Student: The target is a bacterial phosphoesterase: MKKLAVISDIHDNLANLDKALQYILKKTEVNYLIFTGDGQSFEVWQKIDQLPFPTFGAIGNADVTLVDRLKDLKNIKIFDPLGKIEIANRKIIFNHYPDIVKQALNSTEKKYDLALHGHTHQPWEEYYQGTRILNPGNIANLLYSPSFALIDLDDMKSKLIFLNEI

The starting minibinder is: MSPEEREAENKRDIEALRKMSAAERKRLFNEARARLRARGMELQAENNDENGEGFTEEGLLLLATIIQLAAAQ

Modelled complex:
């Protein structure tokens, strides 16, 4: 199992979420999904929870009023304050906020293969203290063209998928 | 930056790209794609690129988004 999808900042745009999920389910061989937060509505979280593979999530600023309801979800594993998982022999950290991710990298001697965030809505990539930090962009279609990322966990190469191109 | 300021910046970026020739926009896209590919990030394009179609506002925003990403480093 070796392919990861990363989505973020959906902000209740169910139509765009459906478009992204249909692409993931029908056009890719994704085995894991990380959602870096800001679903904004419970319905967004429910759709992600219903995916047929392991999913992991972070709480965004737009989700704070949902936290008690999110505890009822059965599949998605929600992390707060820091997502830390190992899948396909890759060590991945994530949080909704870029500052939290960078702060976690400052305070650890361990090397991570990938750090993920959202919040800014901008698809982004940088290296910070030897670790690649990636934002998949926003599904919501706010401020920047909507996108999400696919990552091959064998070679760590990524693809950025723009919703307007699929 | 406020949402209004972000929207104003997007509008200025779109206008600047719209004033360019199609050949100039194609060159910018190809350069950005090459920079991202060199960093291990592929852009997935399922349909025709901007070269074969007139640029919509959505297409220009996509190009601006890609240029900013490629310039990050």
């Amino acid at each position: 199992m070796k392919k990861l999808a990363v989505i973020s900042d959906i902000h209740d745009n169910l139509a765009n979420l459906d478009k992204a999920l249909q692409y993931i389910l029908k056009k890719t061989e994704v085995n894991y999904l990380i959602f870096t937060g800001d679903g904004q509505s419970f319905e967004v979280w429910q759709k992600i929870d219903q995916l047929p593979f392991p999913t992991f999530g972070a709480i965004g600023n737009a989700d704070v009023t949902l936290v008690d309801r999110l505890k009822d979800l059965k599949n998605i594993k929600i992390f707060d304050p820091l997502g830390k998982i190992e899948i396909a022999n890759r060590k991945i950290i994530f949080n909704h906020y870029p500052d939290i991710v960078k702060q976690a990298l400052n305070s650890t001697e361990k090397k991570y293969d990938l750090a993920l965030h959202g919040h800014t809505h901008q698809p982004w990539e940088e290296y910070y203290q030897g670790t690649r930090i990636l934002n998949p962009g926003n599904i919501a279609n706010l401020l920047y063209s909507p996108s999400f990322a696919l990552i091959d966990l064998d070679d760590m190469k990524s693809k950025l998928i723009f919703l307007n191109e699929i | 930056m406020s949402p209004e300021e972000r929207e104003a910046e997007n509008k200025r970026d779109i206008e600047a790209l719209r004033k360019m020739s199609a050949a100039e926009r194609k060159r910018l896209f190809n350069e950005a794609r090459a920079r991202l590919r060199a960093r291990g990030m592929e852009l997935q394009a399922e349909n025709n690129d901007e070269n074969g179609e007139g640029f919509t506002e959505e297409g220009l925003l996509l190009l601006a988004t890609i240029i900013q990403l490629a310039a990050a480093q």

Tutor: All structures and binding outcomes here are computed, not measured.

Student: Is the first step, Ala45Tyr, Glu58Asp and Leu62Lys, bad news for binding?

Tutor: No, it's predicted to be good news. In the binder's third helix, Lys62 keeps leucine's packing on target Ser145 and Phe162, adding a hydrogen bond to Asn164 and a salt bridge to Glu165. Asp58 hydrogen-bonds to target Ser145 and Asn164, where glutamate only grazed Asn164. Loop residue Tyr45 rests on target Glu165, which alanine hardly reached. Better polar pairing probably helps, though the credit can't be divided. This becomes the template, our best design so far.

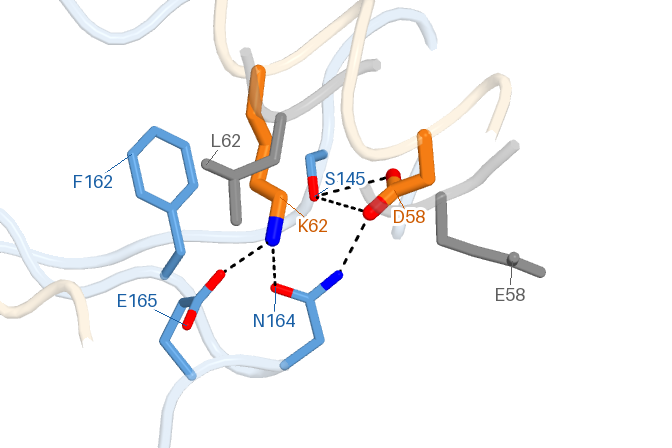
Leu62Lys and Glu58Asp, old side chains gray and new ones orange, with target Ser145, Phe162, Asn164 and Glu165 in blue. In every panel, a dashed line is a polar contact in that particular model; only those that persist from model to model count as bonds in the text.

Student: How would you classify Glu53Gly, Lys62Ile and Thr65Phe?

Tutor: Strongly affinity-reducing, by prediction. Ile62 cannot make lysine's hydrogen bond or salt bridge. In the same helix, Thr65 touched target Pro123, while Phe65 also reaches Gln122, Trp124 and Tyr144, and binder Gln68 loses its bond to Gln122. Loop position 53 has no steady contact either way. Lost polar bonds or crowding could be responsible.

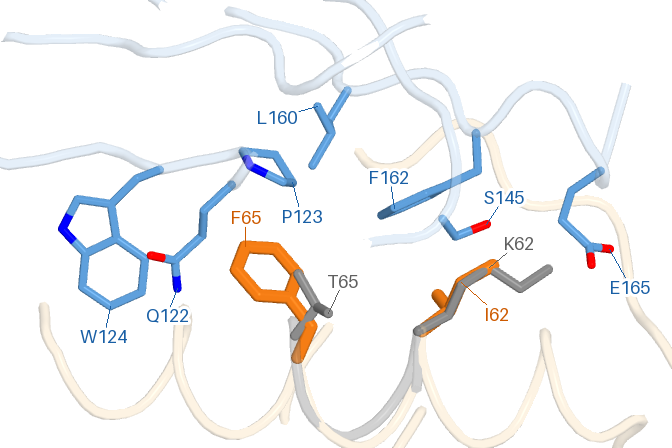
Lys62Ile and Thr65Phe with target residues including Pro123, Trp124, Phe162 and Glu165.

Student: What's the binding outcome of Gln68Arg?

Tutor: A predicted improvement, so Arg68 joins the template. This third-helix position trades a hydrogen bond to target Gln122 for glancing contact with Gln122, Trp124 and Tyr144, which doesn't explain the gain.

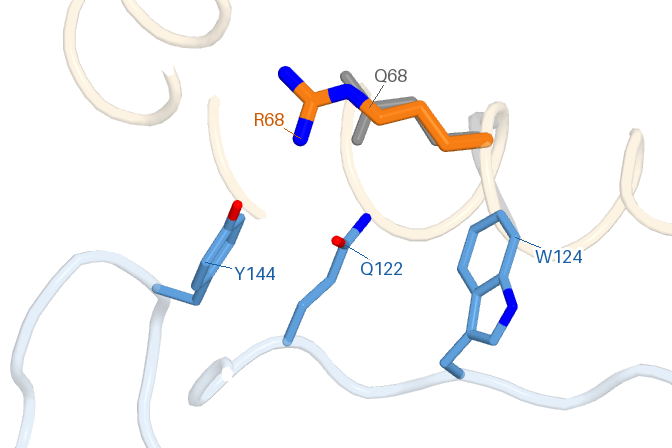
Gln68Arg with target Gln122, Trp124 and Tyr144.

Student: Do Glu7Leu, Arg27Lys and Glu57Pro damage the interface?

Tutor: Yes, modelled binding suffers. They sit in the first, second and third helices respectively, without steady target contact before or after. Proline lacks a backbone amide hydrogen and might disturb the helix beside binder Asp58.

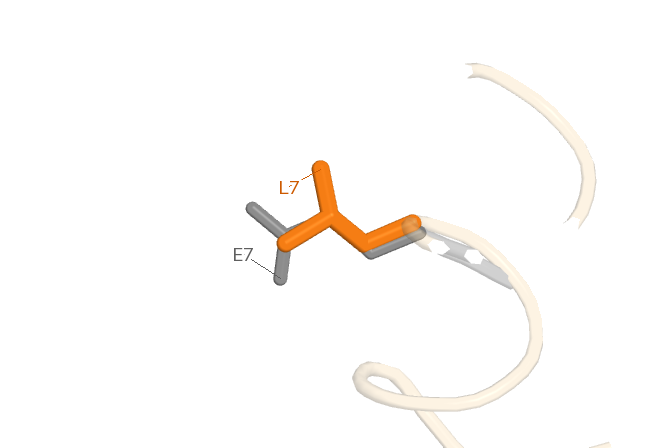
Glu7Leu, with no target residue close enough to draw.

Student: Should Glu7Leu alone go into affinity maturation?

Tutor: It's optional; predicted binding seems unaffected, and the template keeps glutamate. Leucine merely brushes target Leu143. That shifts suspicion for the previous loss toward the other mutations.

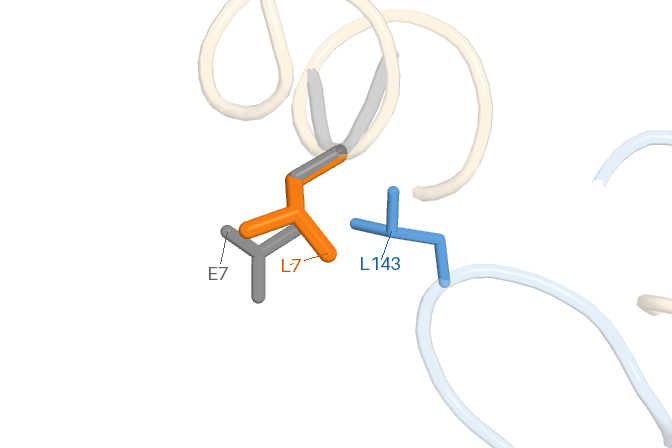
Glu7Leu with target Leu143.

Student: Might Asn10Tyr, Glu42Gln and Asp58Leu bind more poorly?

Tutor: Yes, far poorer binding is expected, and the binder can't be placed reliably. In the template, first-helix Asn10 hydrogen-bonds to the backbone of target Leu143, and strand residue Glu42 pairs backbones with target Ser158 and Leu160. Glutamine could preserve that pairing, but tyrosine may not fit, and leucine can't replace Asp58's hydrogen bonds.

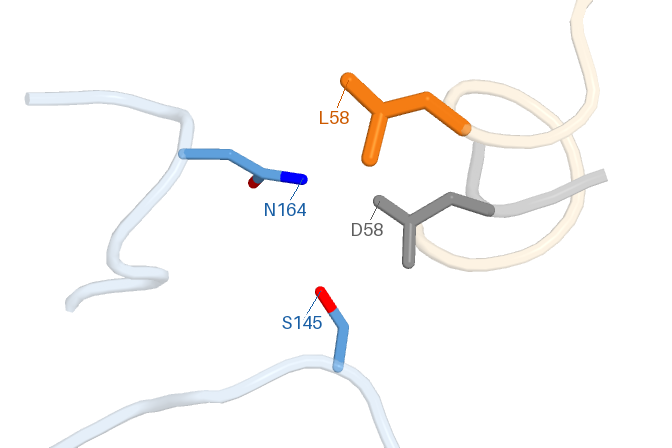
Asp58Leu laid onto the template's pose, with target Ser145 and Asn164.

Student: Is Gly40Ala bad news?

Tutor: Yes, very bad news in the prediction. This loop residue, just before the binder's strand, keeps its backbone bond to target Ser158 and adds contact with Lys157. The contacts don't explain the loss; perhaps the turn needs backbone angles that only glycine adopts easily.

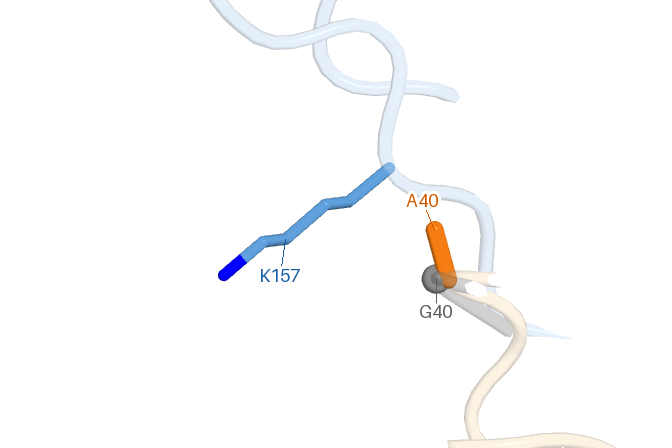
Gly40Ala with target Lys157.

Student: How does Arg35Lys classify?

Tutor: Neutral, as computed. This second-helix position stays positive, and neither side chain steadily touches the target. Arginine stays.

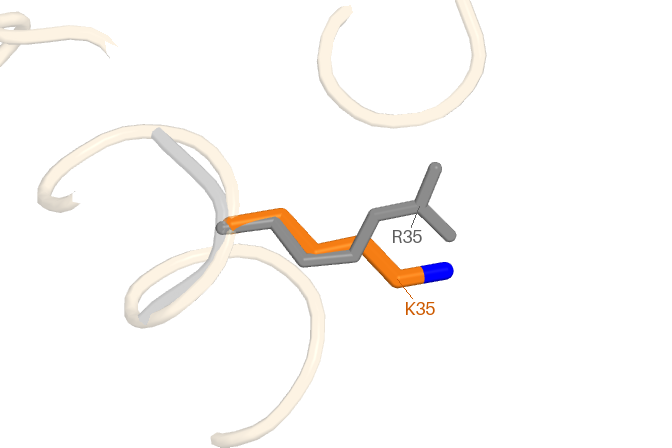
Arg35Lys, with no target residue within drawing range.

Student: What's the outcome of Arg18Lys, Arg27Lys and Glu53Gln?

Tutor: No meaningful predicted shift, so the template stands. These conservative swaps, in the first two helices and a loop, lie away from the interface. Target Lys159 loses packing from binder Glu42 and gains a hydrogen bond from binder Gln44. Since Arg27Lys is tolerated here, Glu57Pro looks the likeliest cause of the fourth step's loss.

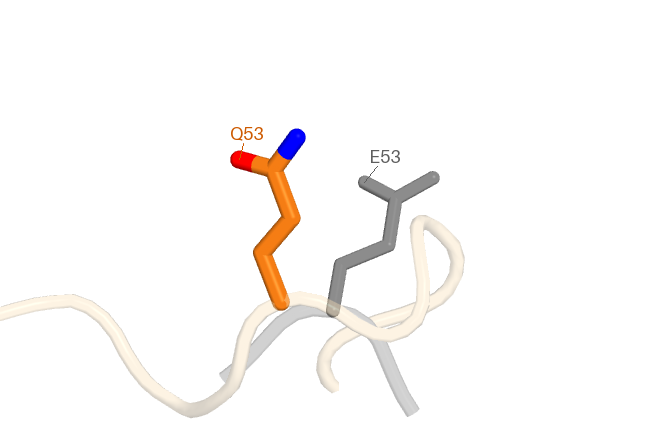
Glu53Gln, with no target residue near enough to show.

Student: Does Arg68Met damage the interface?

Tutor: Yes, binding is predicted to suffer. Methionine still skims target Gln122 and Trp124, but not Tyr144. Binder Arg6 swaps its contacts with target Thr120 and Gln122 for Leu143, which binder Pro3 leaves. Arginine at 68 may help position the first helix indirectly.

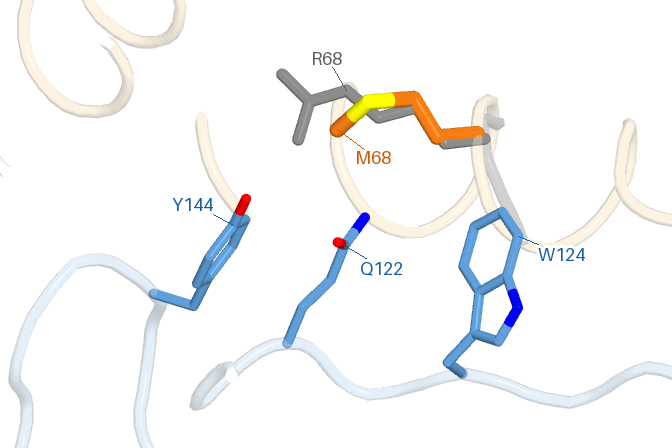
Arg68Met with target Gln122, Trp124 and Tyr144.

Student: Should Glu42Gln, Asn47Ser and Leu69Phe go into affinity maturation?

Tutor: No; together they undermine predicted binding. Gln42 keeps the backbone pairing but loses packing on target Lys159, while loop position 47 still only grazes target Glu165. In the third helix, Leu69 lay against target Trp124 and Glu125; Phe69 also reaches Pro123, Leu134 and Leu160. Binder Met41 changes partners, and Lys62 loses its bond to target Asn164. The larger ring may displace its neighbors.

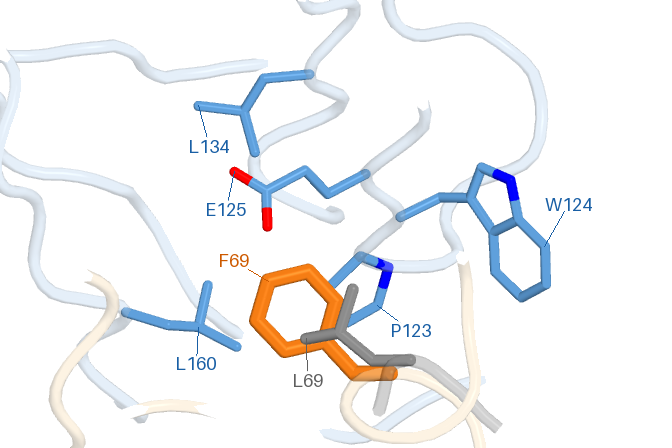
Leu69Phe with target Pro123, Trp124, Glu125, Leu134 and Leu160.

Student: Might Arg18Lys alone bind more poorly?

Tutor: No; similar binding is expected. The charge is preserved and neither residue holds on to the target. The template is unchanged.

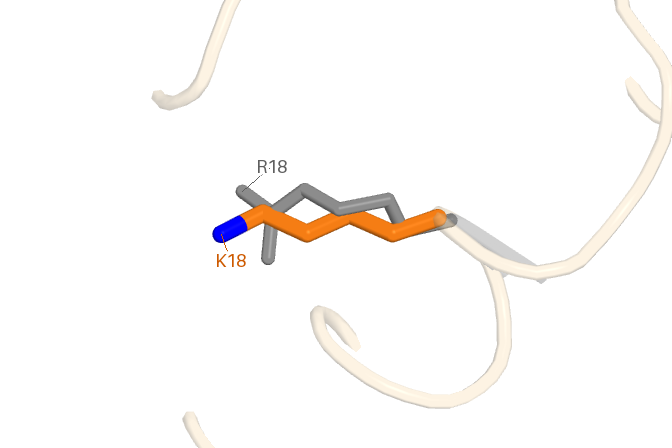
Arg18Lys, with no target residue close enough to appear.

Student: Are Glu46Asp, Asp58Glu and Leu69Glu bad news?

Tutor: Yes, predicted binding falls sharply, with no dependable pose. Loop residue Glu46 hardly touched target Glu165, and the starting design accommodated Glu58, though without aspartate's bonds. I suspect Glu69 most, since it would put negative charge where leucine packed against target Trp124 and the acidic Glu125.

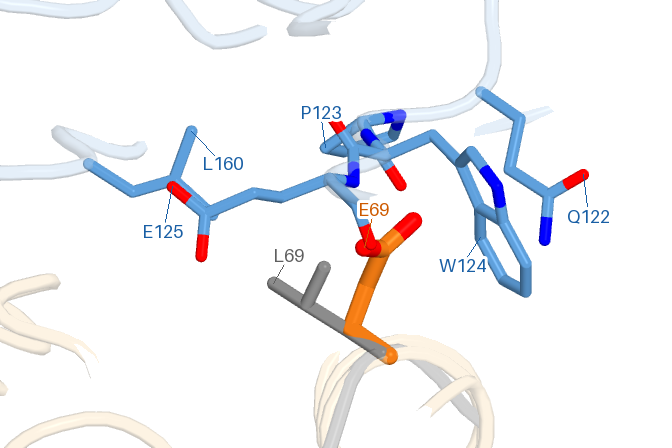
Leu69Glu laid onto the template's pose, with target residues including Trp124, Glu125 and Leu160.

Student: How would you classify Gly40Leu, Glu46Arg and Asp58Tyr?

Tutor: As strongly affinity-reducing in the prediction, again without a trustworthy pose. Even alanine was costly at 40, so leucine there might suffice. Bulky Tyr58 probably can't reproduce aspartate's bonds to target Ser145 and Asn164, and Arg46's effect can't be separated.

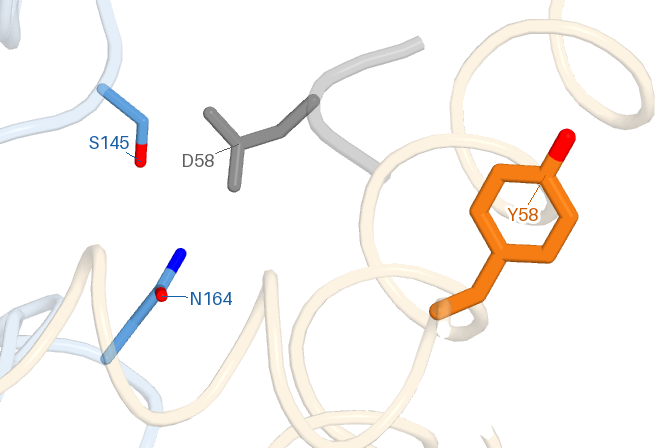
Asp58Tyr laid onto the template's pose, with target Ser145 and Asn164.

Student: What's the outcome of Lys62Glu, Thr65Ile and Arg68Gln?

Tutor: A predicted reduction. Glu62 replaces the salt bridge with a like charge beside target Glu165, probably causing repulsion, and binder Asp58 loses both hydrogen bonds. Ile65 extends threonine's contact from target Pro123 to Tyr144, Ser145 and Phe162. Gln68 regains its bond to target Gln122, but reverses an earlier improvement.

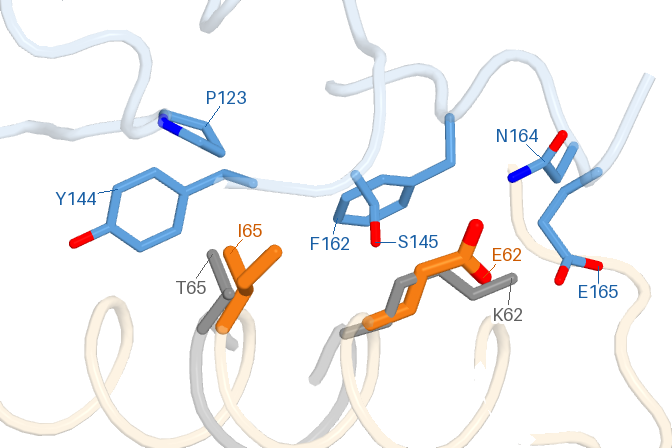
Lys62Glu and Thr65Ile with target residues including Pro123, Tyr144, Phe162 and Glu165.

Student: Do Arg39Tyr, Glu46Asn and Asn47Lys damage the interface?

Tutor: Yes, modelled binding suffers greatly. In the second helix, Arg39's salt bridge with target Glu125 gives way to tyrosine's faint contact with Tyr127 and Arg132. Asn46 gains hydrogen bonds to target Glu165, but Lys47 loses contact, and binder Lys62 lets go of target Ser145 and Asn164. The missing salt bridge is a plausible cause, though not isolated.

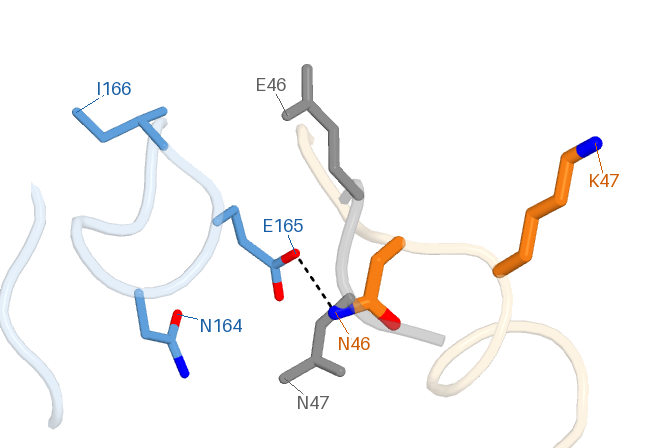
Glu46Asn and Asn47Lys with target Asn164, Glu165 and Ile166.

Student: Which design comes out best?

Tutor: The template carrying Ala45Tyr, Glu58Asp, Leu62Lys and Gln68Arg, predicted to bind far better than the start: MSPEEREAENKRDIEALRKMSAAERKRLFNEARARLRARGMELQYENNDENGEGFTEDGLLKLATIIRLAAAQ

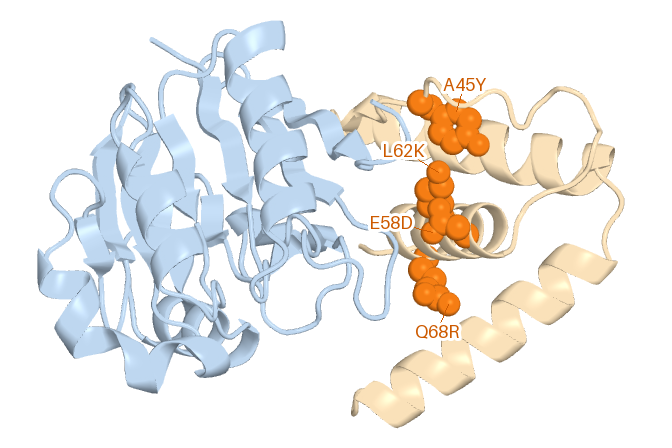
The final complex, target pale blue and binder pale orange, with changed side chains as orange spheres.

Student: What does this target want from a binder?

Tutor: The predictions favor a binder strand around positions 42 to 44, pairing backbones with target Ser158 and Leu160, preceded by Gly40. They favor positive side chains facing the target's acids, Arg39 at Glu125 and Lys62 at Glu165, with Tyr45 also resting on Glu165 and short, polar Asp58 bonding to Ser145 and Asn164.

Along the third helix, modestly sized Leu61, Thr65, Ile66 and Leu69 cover target Tyr144, Pro123, Phe162 and Trp124 respectively, and arginine is preferred at 68. From the first helix, Arg6 hydrogen-bonds to target Gln122 and Tyr144, and Asn10 to the backbone of Leu143.

The predictions argue against replacing Gly40 or Arg68. Less certainly, because these mutations came in groups, they disfavor acids at 62 or 69, aromatics at 39, 65 or 69, bulky residues at 10 or 58, and proline at 57. Extra contacts alone don't ensure better predicted binding.